# Editing an antibody Fv against a regulator of ribonuclease activity B domain

The starting design is an antibody Fv modelled against a regulator of ribonuclease activity B domain-containing protein from Betaproteobacteria. All structures and effects described here come from computation, not experiment.

Target: MTRYIDFTFLFAEPDEAEAFADDCAELEYQVDISEYDGDDDRYGWIAIVTLKMEPHSAPMTAAEIAMRGFATRHGGRYAGWA

Starting design: VH: QVQLVQSGAEVKKPGSSVKVSCKASGGSVISHVISWVRQAPGQGLEWMGWIYQLADIANYAQKFQGRVIITADESSNTAYMELNSLKSEDTAVYYCAKSEEERSPSRTYPRTIPAAIWGQGTMVTVSS VL: DIVLTQTPLSLPVSLGDQASISCRSSQSLLNDFGINKLHWYLQKPGQSPKLLIYKASNRYSGVPDRFSGSGSGTDFTLKISRVEAEDLGVYFCSQTLNLESITFGAGTKLELK

Co-folded model of the target and the binder:
């Protein structure tokens, strides 16, 4: 059953999060960037990618792999999905 | 200031293959979607496929699936389109086109302008 | 595949006329975020296509303000308020709602009477 899935990524700096979002934008992924209020001082910024797909599907795995690659390019950390 | 410069015109026999190059003079071909579009003489535009090399994703129009291979090379900043098993119906001008980032102070995503910058075109003539 | 139907296929004009070109889609081009994924290109004789309007109504950089795009969902219009000689050529609409199957309209030729 398809539904909206949020993928969370953390970045130290806003320009890193913006570069990540630009990579996602080529695939038409919706990305929301905001300041991170968590307890981990290493990260100041959060990027949330929202995709509509079947959980645990092949398309979801492919998207996850691509976004983790984008995050790694820009010094970000993948924090999971929901 | 980004320009896409394509390889020169080609004359091919039926059953052969052609590989058209598309070199960017600025910007990175691997970090943007590069599309290939063709136009038969006197006809409209026909999308063939695109590549987003950064994500290792390529998509092909169903009509060309199995005959077209689109690739990109970071070191030369060049994209390629190879069309196999050529027929006379493949006589056309082949274009590459590149996406561009939308200029905005807003953090609204996606902010991509598809197929914003086009190469000059490559004429491929397939005749016996 | 999403079919784009352009009307008219040929539009004879005099310089200074207002011109209006229609693109109708077989299904809505409005994405989940309220963005119409419909774009307009001009191909002048002997040239590559050039982007005019993206996302239905946004003029691309360097495009004169006599060009405007409007519409939403399935019905889209490109208008030229006063046609100049440099505007002559073939106009194409294109959709990118489905990235696995990008399509173009058949074109509208803007030509002198």

Numbering is sequential along each chain. The Fv sits over an acidic target helix and the neighbouring strand. Heavy-chain H32, V33 and S99 surround target E26, while CDR-H2 covers target D23, L27, F70 and R73. CDR-H3 reaches from target E18 to the strand at V31 and I33, and light-chain K37 forms a salt bridge with target E28.

## Heavy-chain V33->N and light-chain D32->Q

Heavy-chain V33, in CDR-H1, rests against target E26 and hydrogen-bonds to it through the backbone. Light-chain D32, in CDR-L1, grazes target Y4 and K52. Replacing both with amides gives a large predicted loss, and the starting design stays. No reliable binding arrangement emerges, and the comparison cannot separate the two edits.

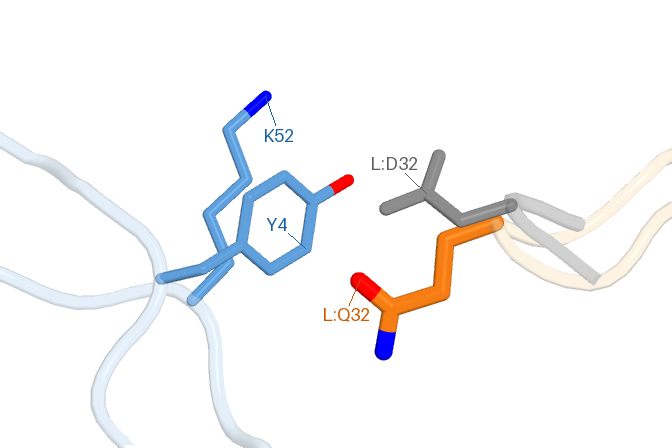
Light-chain D32->Q overlaid on the earlier pose near target Y4 and K52, with the old side chain gray, the new one orange and target residues blue. Only one of the repeated predictions is pictured each time, with dashes for its possible hydrogen bonds; some don't hold up in repeat predictions, and the text doesn't count them.

## Heavy-chain V29->I and E101->R

Heavy-chain V29 has no consistent target contact, while E101, in CDR-H3, lies near the like-charged target D22. With both edits, predicted binding is stronger, and this becomes the best design so far. I29 remains off the interface, but R101 forms salt bridges with target D22 and E26. Turning repulsion into attraction probably explains the gain, although neither edit is tested alone.

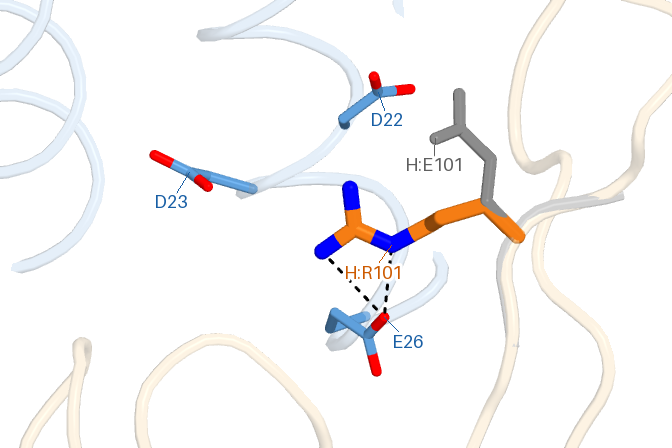
Heavy-chain E101->R with target D22, D23 and E26.

## Light-chain F33->Y and L99->F

Light-chain F33, in CDR-L1, contacts target Q30, and L99, in CDR-L3, lies against target L27 and E28. The pair of edits is predicted to diminish binding and is dropped. Y33 keeps Q30 and adds a hydrogen bond to the backbone of target T50, but F99 only brushes target E26 and E28. The rigid ring may fit less well than leucine, though either edit could be responsible.

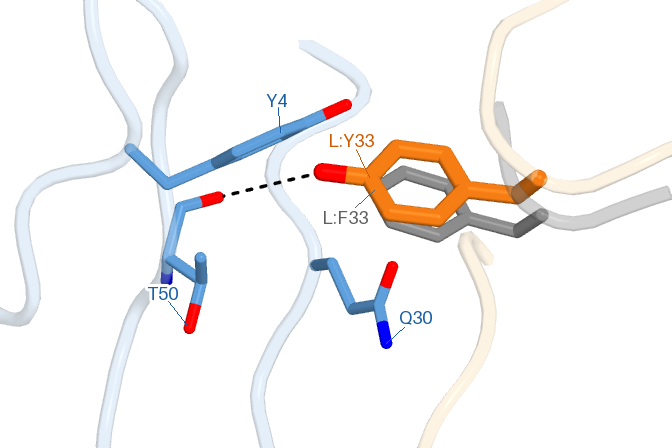
Light-chain F33->Y with target Y4, Q30 and T50.

## Light-chain T96->D

Light-chain T96, in CDR-L3, makes marginal contact with target E28. With aspartate here, predicted binding is essentially unchanged, and threonine stays. D96 puts a negative charge near E28, while heavy-chain R107 and T112 lose contact with target W45 and A25, respectively. These changes look unfavorable and do not explain the neutral result.

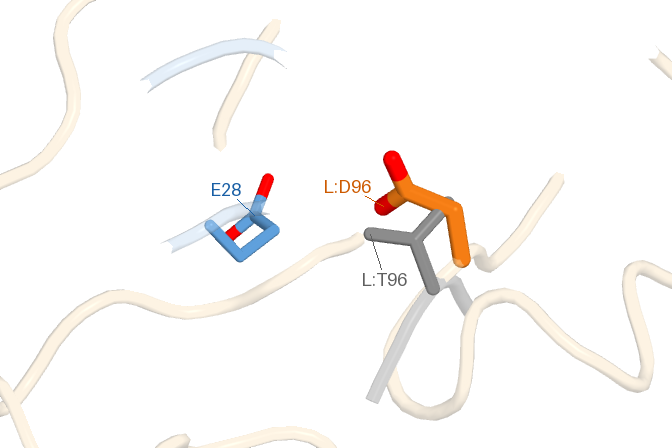
Light-chain T96->D with target E28.

## Heavy-chain T108->D

Heavy-chain T108, in CDR-H3, lightly touches target V31. The aspartate design is predicted to bind about as well as the best design so far, which is kept. D108 makes a backbone hydrogen bond to target Q30 but sits near the like-charged target D32, and heavy-chain R101 loses its salt bridge with target D22. The opposing effects may roughly cancel.

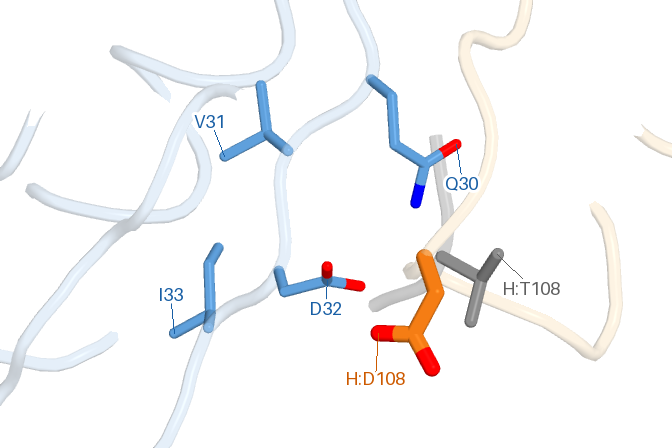
Heavy-chain T108->D with target Q30, V31, D32 and I33.

## Heavy-chain W50->I

Heavy-chain W50, in CDR-H2, just reaches target L27. The design with isoleucine is predicted to bind more weakly, so tryptophan stays. I50 has no lasting target contact. Heavy-chain A55 takes over from I57 against L27, and light-chain L99 loses target E28. The large ring probably supports neighbouring binder residues, making it more important than its direct contact suggests.

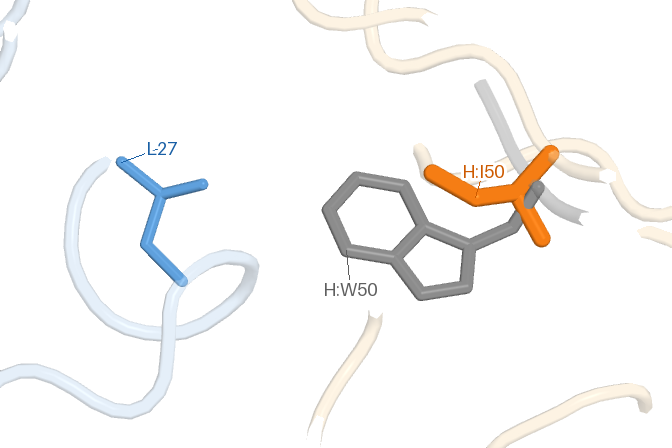
Heavy-chain W50->I with target L27.

## Heavy-chain Y52->N and Y109->Q

Heavy-chain Y52, in CDR-H2, hydrogen-bonds to the backbone of target D23 and contacts target E26, L27 and F70. Y109, in CDR-H3, covers target A21, D22, V31 and I33. Together the edits give a predicted loss and are not kept. N52 retains only L27, and Q109 has no stable contact. Small amides probably cannot replace the rings' broad nonpolar surfaces, but each edit's share is unknown.

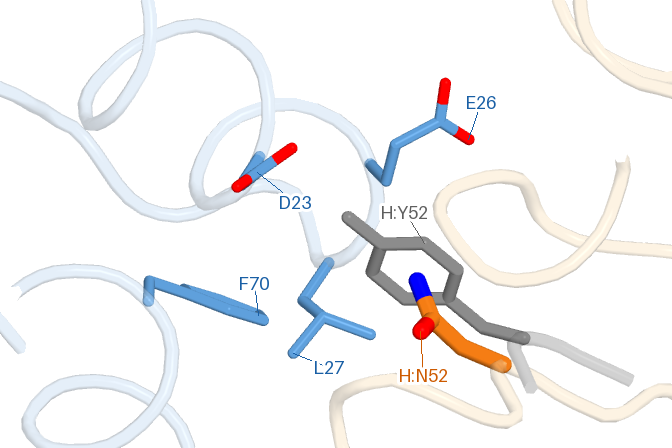
Heavy-chain Y52->N with target D23, E26, L27 and F70.

## Heavy-chain R111->H

Heavy-chain R111, in CDR-H3, forms a salt bridge with target D22. Histidine makes no clear difference to predicted binding, and arginine is retained. H111 lies against D22 and hydrogen-bonds to it, while heavy-chain R107 loses target I33 and W45. A polar contact seems able to stand in for the salt bridge in this design.

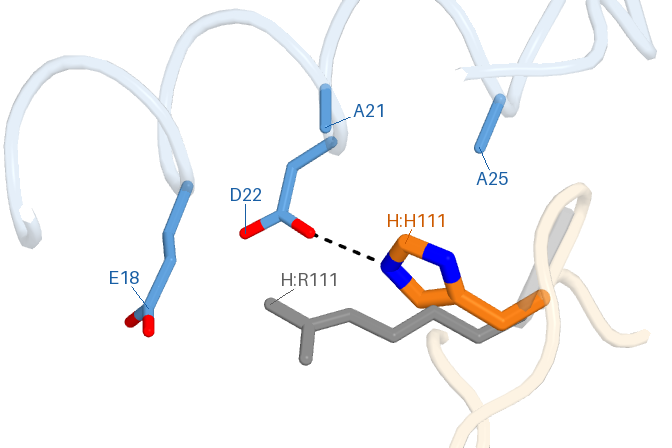
Heavy-chain R111->H with target E18, A21, D22 and A25.

## Heavy-chain S99->P

Heavy-chain S99, at the base of CDR-H3, hydrogen-bonds to target E26. Proline is predicted to boost binding, and the edit is carried forward.

P99 only skims E26, which gains a hydrogen bond from heavy-chain H32. Heavy-chain T108 and Y109 gain hydrogen bonds to target D32 and Q30, respectively, while R107 and R111 lose their salt bridges. Proline restricts the backbone and may steer the loop toward the target strand.

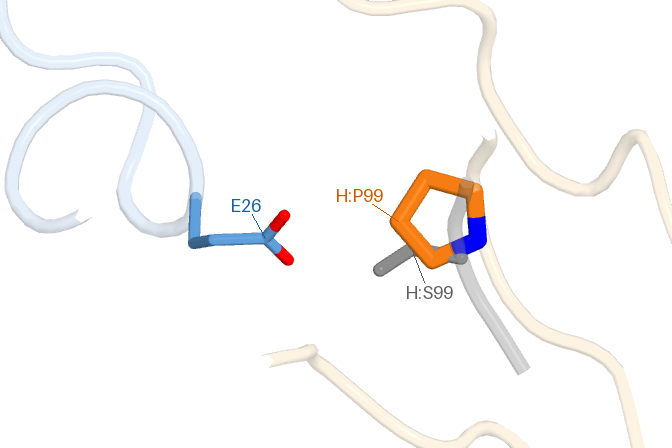
Heavy-chain S99->P with target E26.

## Heavy-chain T112->M

In the best design so far, heavy-chain T112, in CDR-H3, has only slight contact with target A25. With methionine, predicted binding is weaker, and the edit is discarded. M112 contacts both A25 and target E26, but heavy-chain T108 and Y109 lose hydrogen bonds to target Q30, V31 and D32. The longer side chain probably shifts the loop away from that strand.

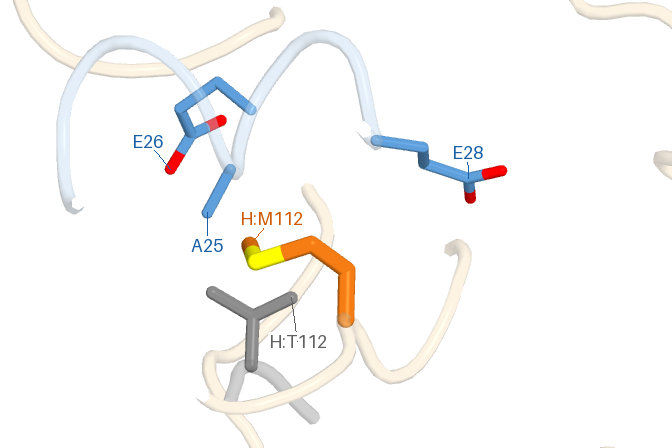
Heavy-chain T112->M with target A25, E26 and E28.

## Heavy-chain P110->V

Heavy-chain P110, in CDR-H3, sits against target A25 and E28. Valine brings a predicted gain, making this the best design so far.

V110 contacts target A21 instead. Heavy-chain R103 and R107 gain salt bridges with target D22 and E18, respectively, and T108 replaces R107 in backbone pairing with target I33. Removing the proline ring probably lets the loop settle where its arginines better reach the acidic helix.

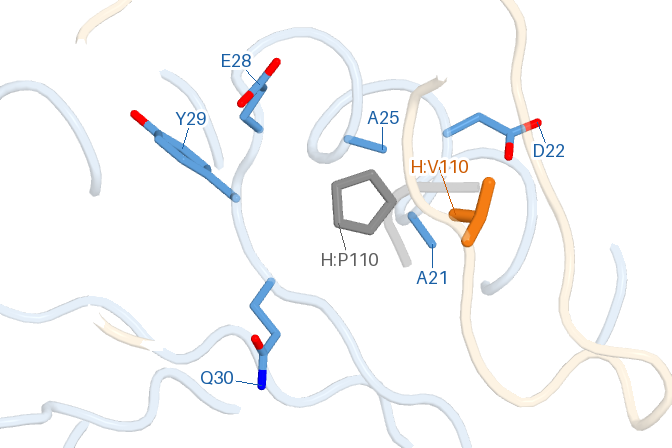
Heavy-chain P110->V with target A21, D22, A25, E28, Y29 and Q30.

## Heavy-chain V33->H

Heavy-chain V33 still contacts target E26 through both its side chain and its backbone. The histidine design is predicted to bind far more weakly and is set aside. It has no dependable modelled pose. Taken with the earlier design containing asparagine here, this suggests that the position needs a compact, nonpolar side chain.

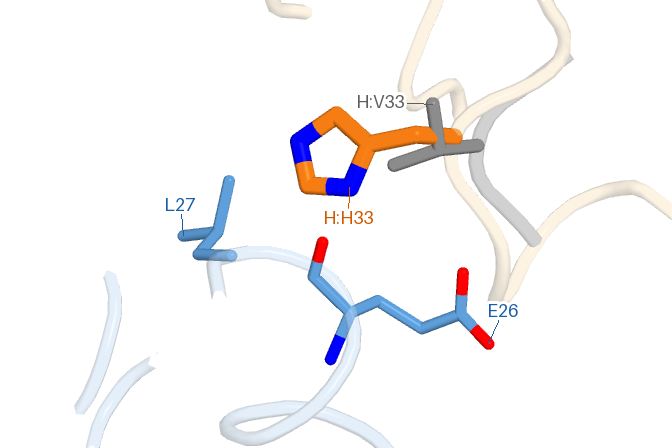
Heavy-chain V33->H overlaid on the earlier pose near target E26 and L27.

## Heavy-chain T112->F

Heavy-chain T112 now rests against target A25. Phenylalanine causes a large predicted loss, so threonine stays. F112 spreads across target A25, E26 and E28, but heavy-chain R111 loses its hold on the strand: contact with target Q30, a hydrogen bond to the V31 backbone and a salt bridge with D32. As with methionine, added bulk appears to gain local contact at the expense of the loop's fit.

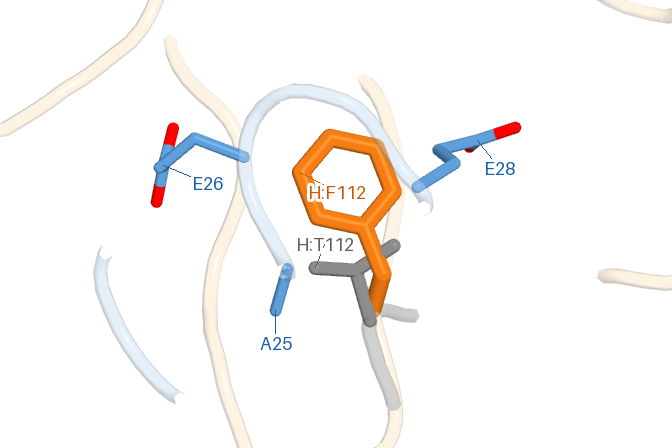
Heavy-chain T112->F with target A25, E26 and E28.

## Heavy-chain W50->D

Heavy-chain W50 remains in light contact with target L27. With aspartate, predicted binding is much weaker, and the edit is not adopted. The model finds no convincing placement for the Fv. Like isoleucine, aspartate removes the ring's presumed support, and it also brings a charge near a nonpolar residue on an otherwise acidic surface.

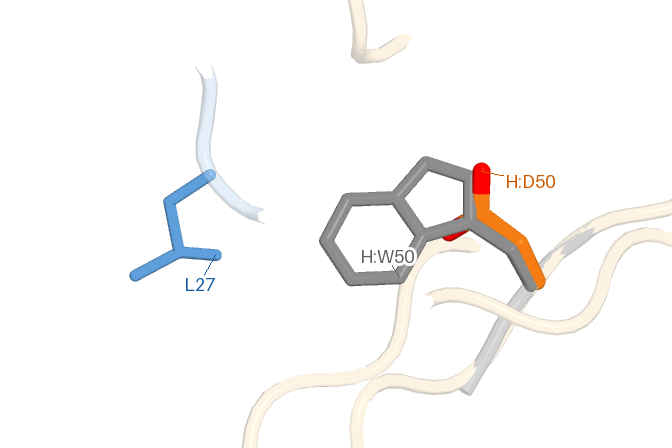
Heavy-chain W50->D overlaid on the earlier pose near target L27.

## Heavy-chain R103->P

Heavy-chain R103, in CDR-H3, forms a salt bridge with target D22. Proline is predicted to diminish binding sharply, and arginine is kept. P103 makes no persistent target contact, and heavy-chain R111 loses target Q30, V31 and D32. A new salt bridge between light-chain D32 and target K52 does not compensate. Both the lost charge and the constrained backbone probably contribute.

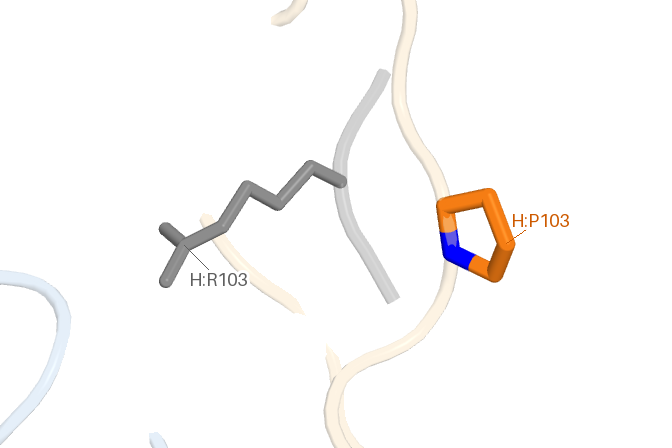
Heavy-chain R103->P with the old binder overlaid on the new pose, and no target residue near enough to draw.

## The final design and what the target wants

The best design overall carries heavy-chain V29->I, E101->R, S99->P and P110->V, with the light chain unchanged. It is predicted to bind far more tightly than the starting design, and its interface is modelled with confidence.

Final design: VH: QVQLVQSGAEVKKPGSSVKVSCKASGGSIISHVISWVRQAPGQGLEWMGWIYQLADIANYAQKFQGRVIITADESSNTAYMELNSLKSEDTAVYYCAKPERERSPSRTYVRTIPAAIWGQGTMVTVSS VL: DIVLTQTPLSLPVSLGDQASISCRSSQSLLNDFGINKLHWYLQKPGQSPKLLIYKASNRYSGVPDRFSGSGSGTDFTLKISRVEAEDLGVYFCSQTLNLESITFGAGTKLELK

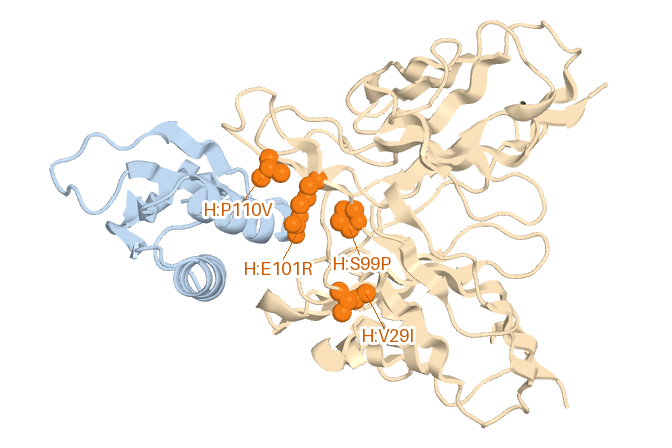
The final complex, with the target pale blue, the binder pale orange and side chains that differ from the start as orange spheres.

The predictions favor a positively charged CDR-H3. Heavy-chain R101 and R103 engage target D22, R101 also reaches E26, R107 pairs with E18, and R111 pairs with D32. Light-chain K37 does the same for target E28. Loop shape appears to matter too: the predictions favor proline at heavy-chain 99, valine at 110 and the small threonine at 112.

Around target E26, L27 and F70, the modelled interface rests on nonpolar and aromatic side chains: compact heavy-chain V33, the rings of W50 and Y52, and L54, A55 and I57. Light-chain F33 and L99 extend that coverage, though they are only tested together.

The predictions argue against polar replacements at heavy-chain 33, smaller residues at 50, bulk at 112 and proline at 103. Added acids at light-chain 96 and heavy-chain 108 are tolerated but bring no predicted gain. Extra contact at one position is not favored when it costs CDR-H3 its hold on the target strand.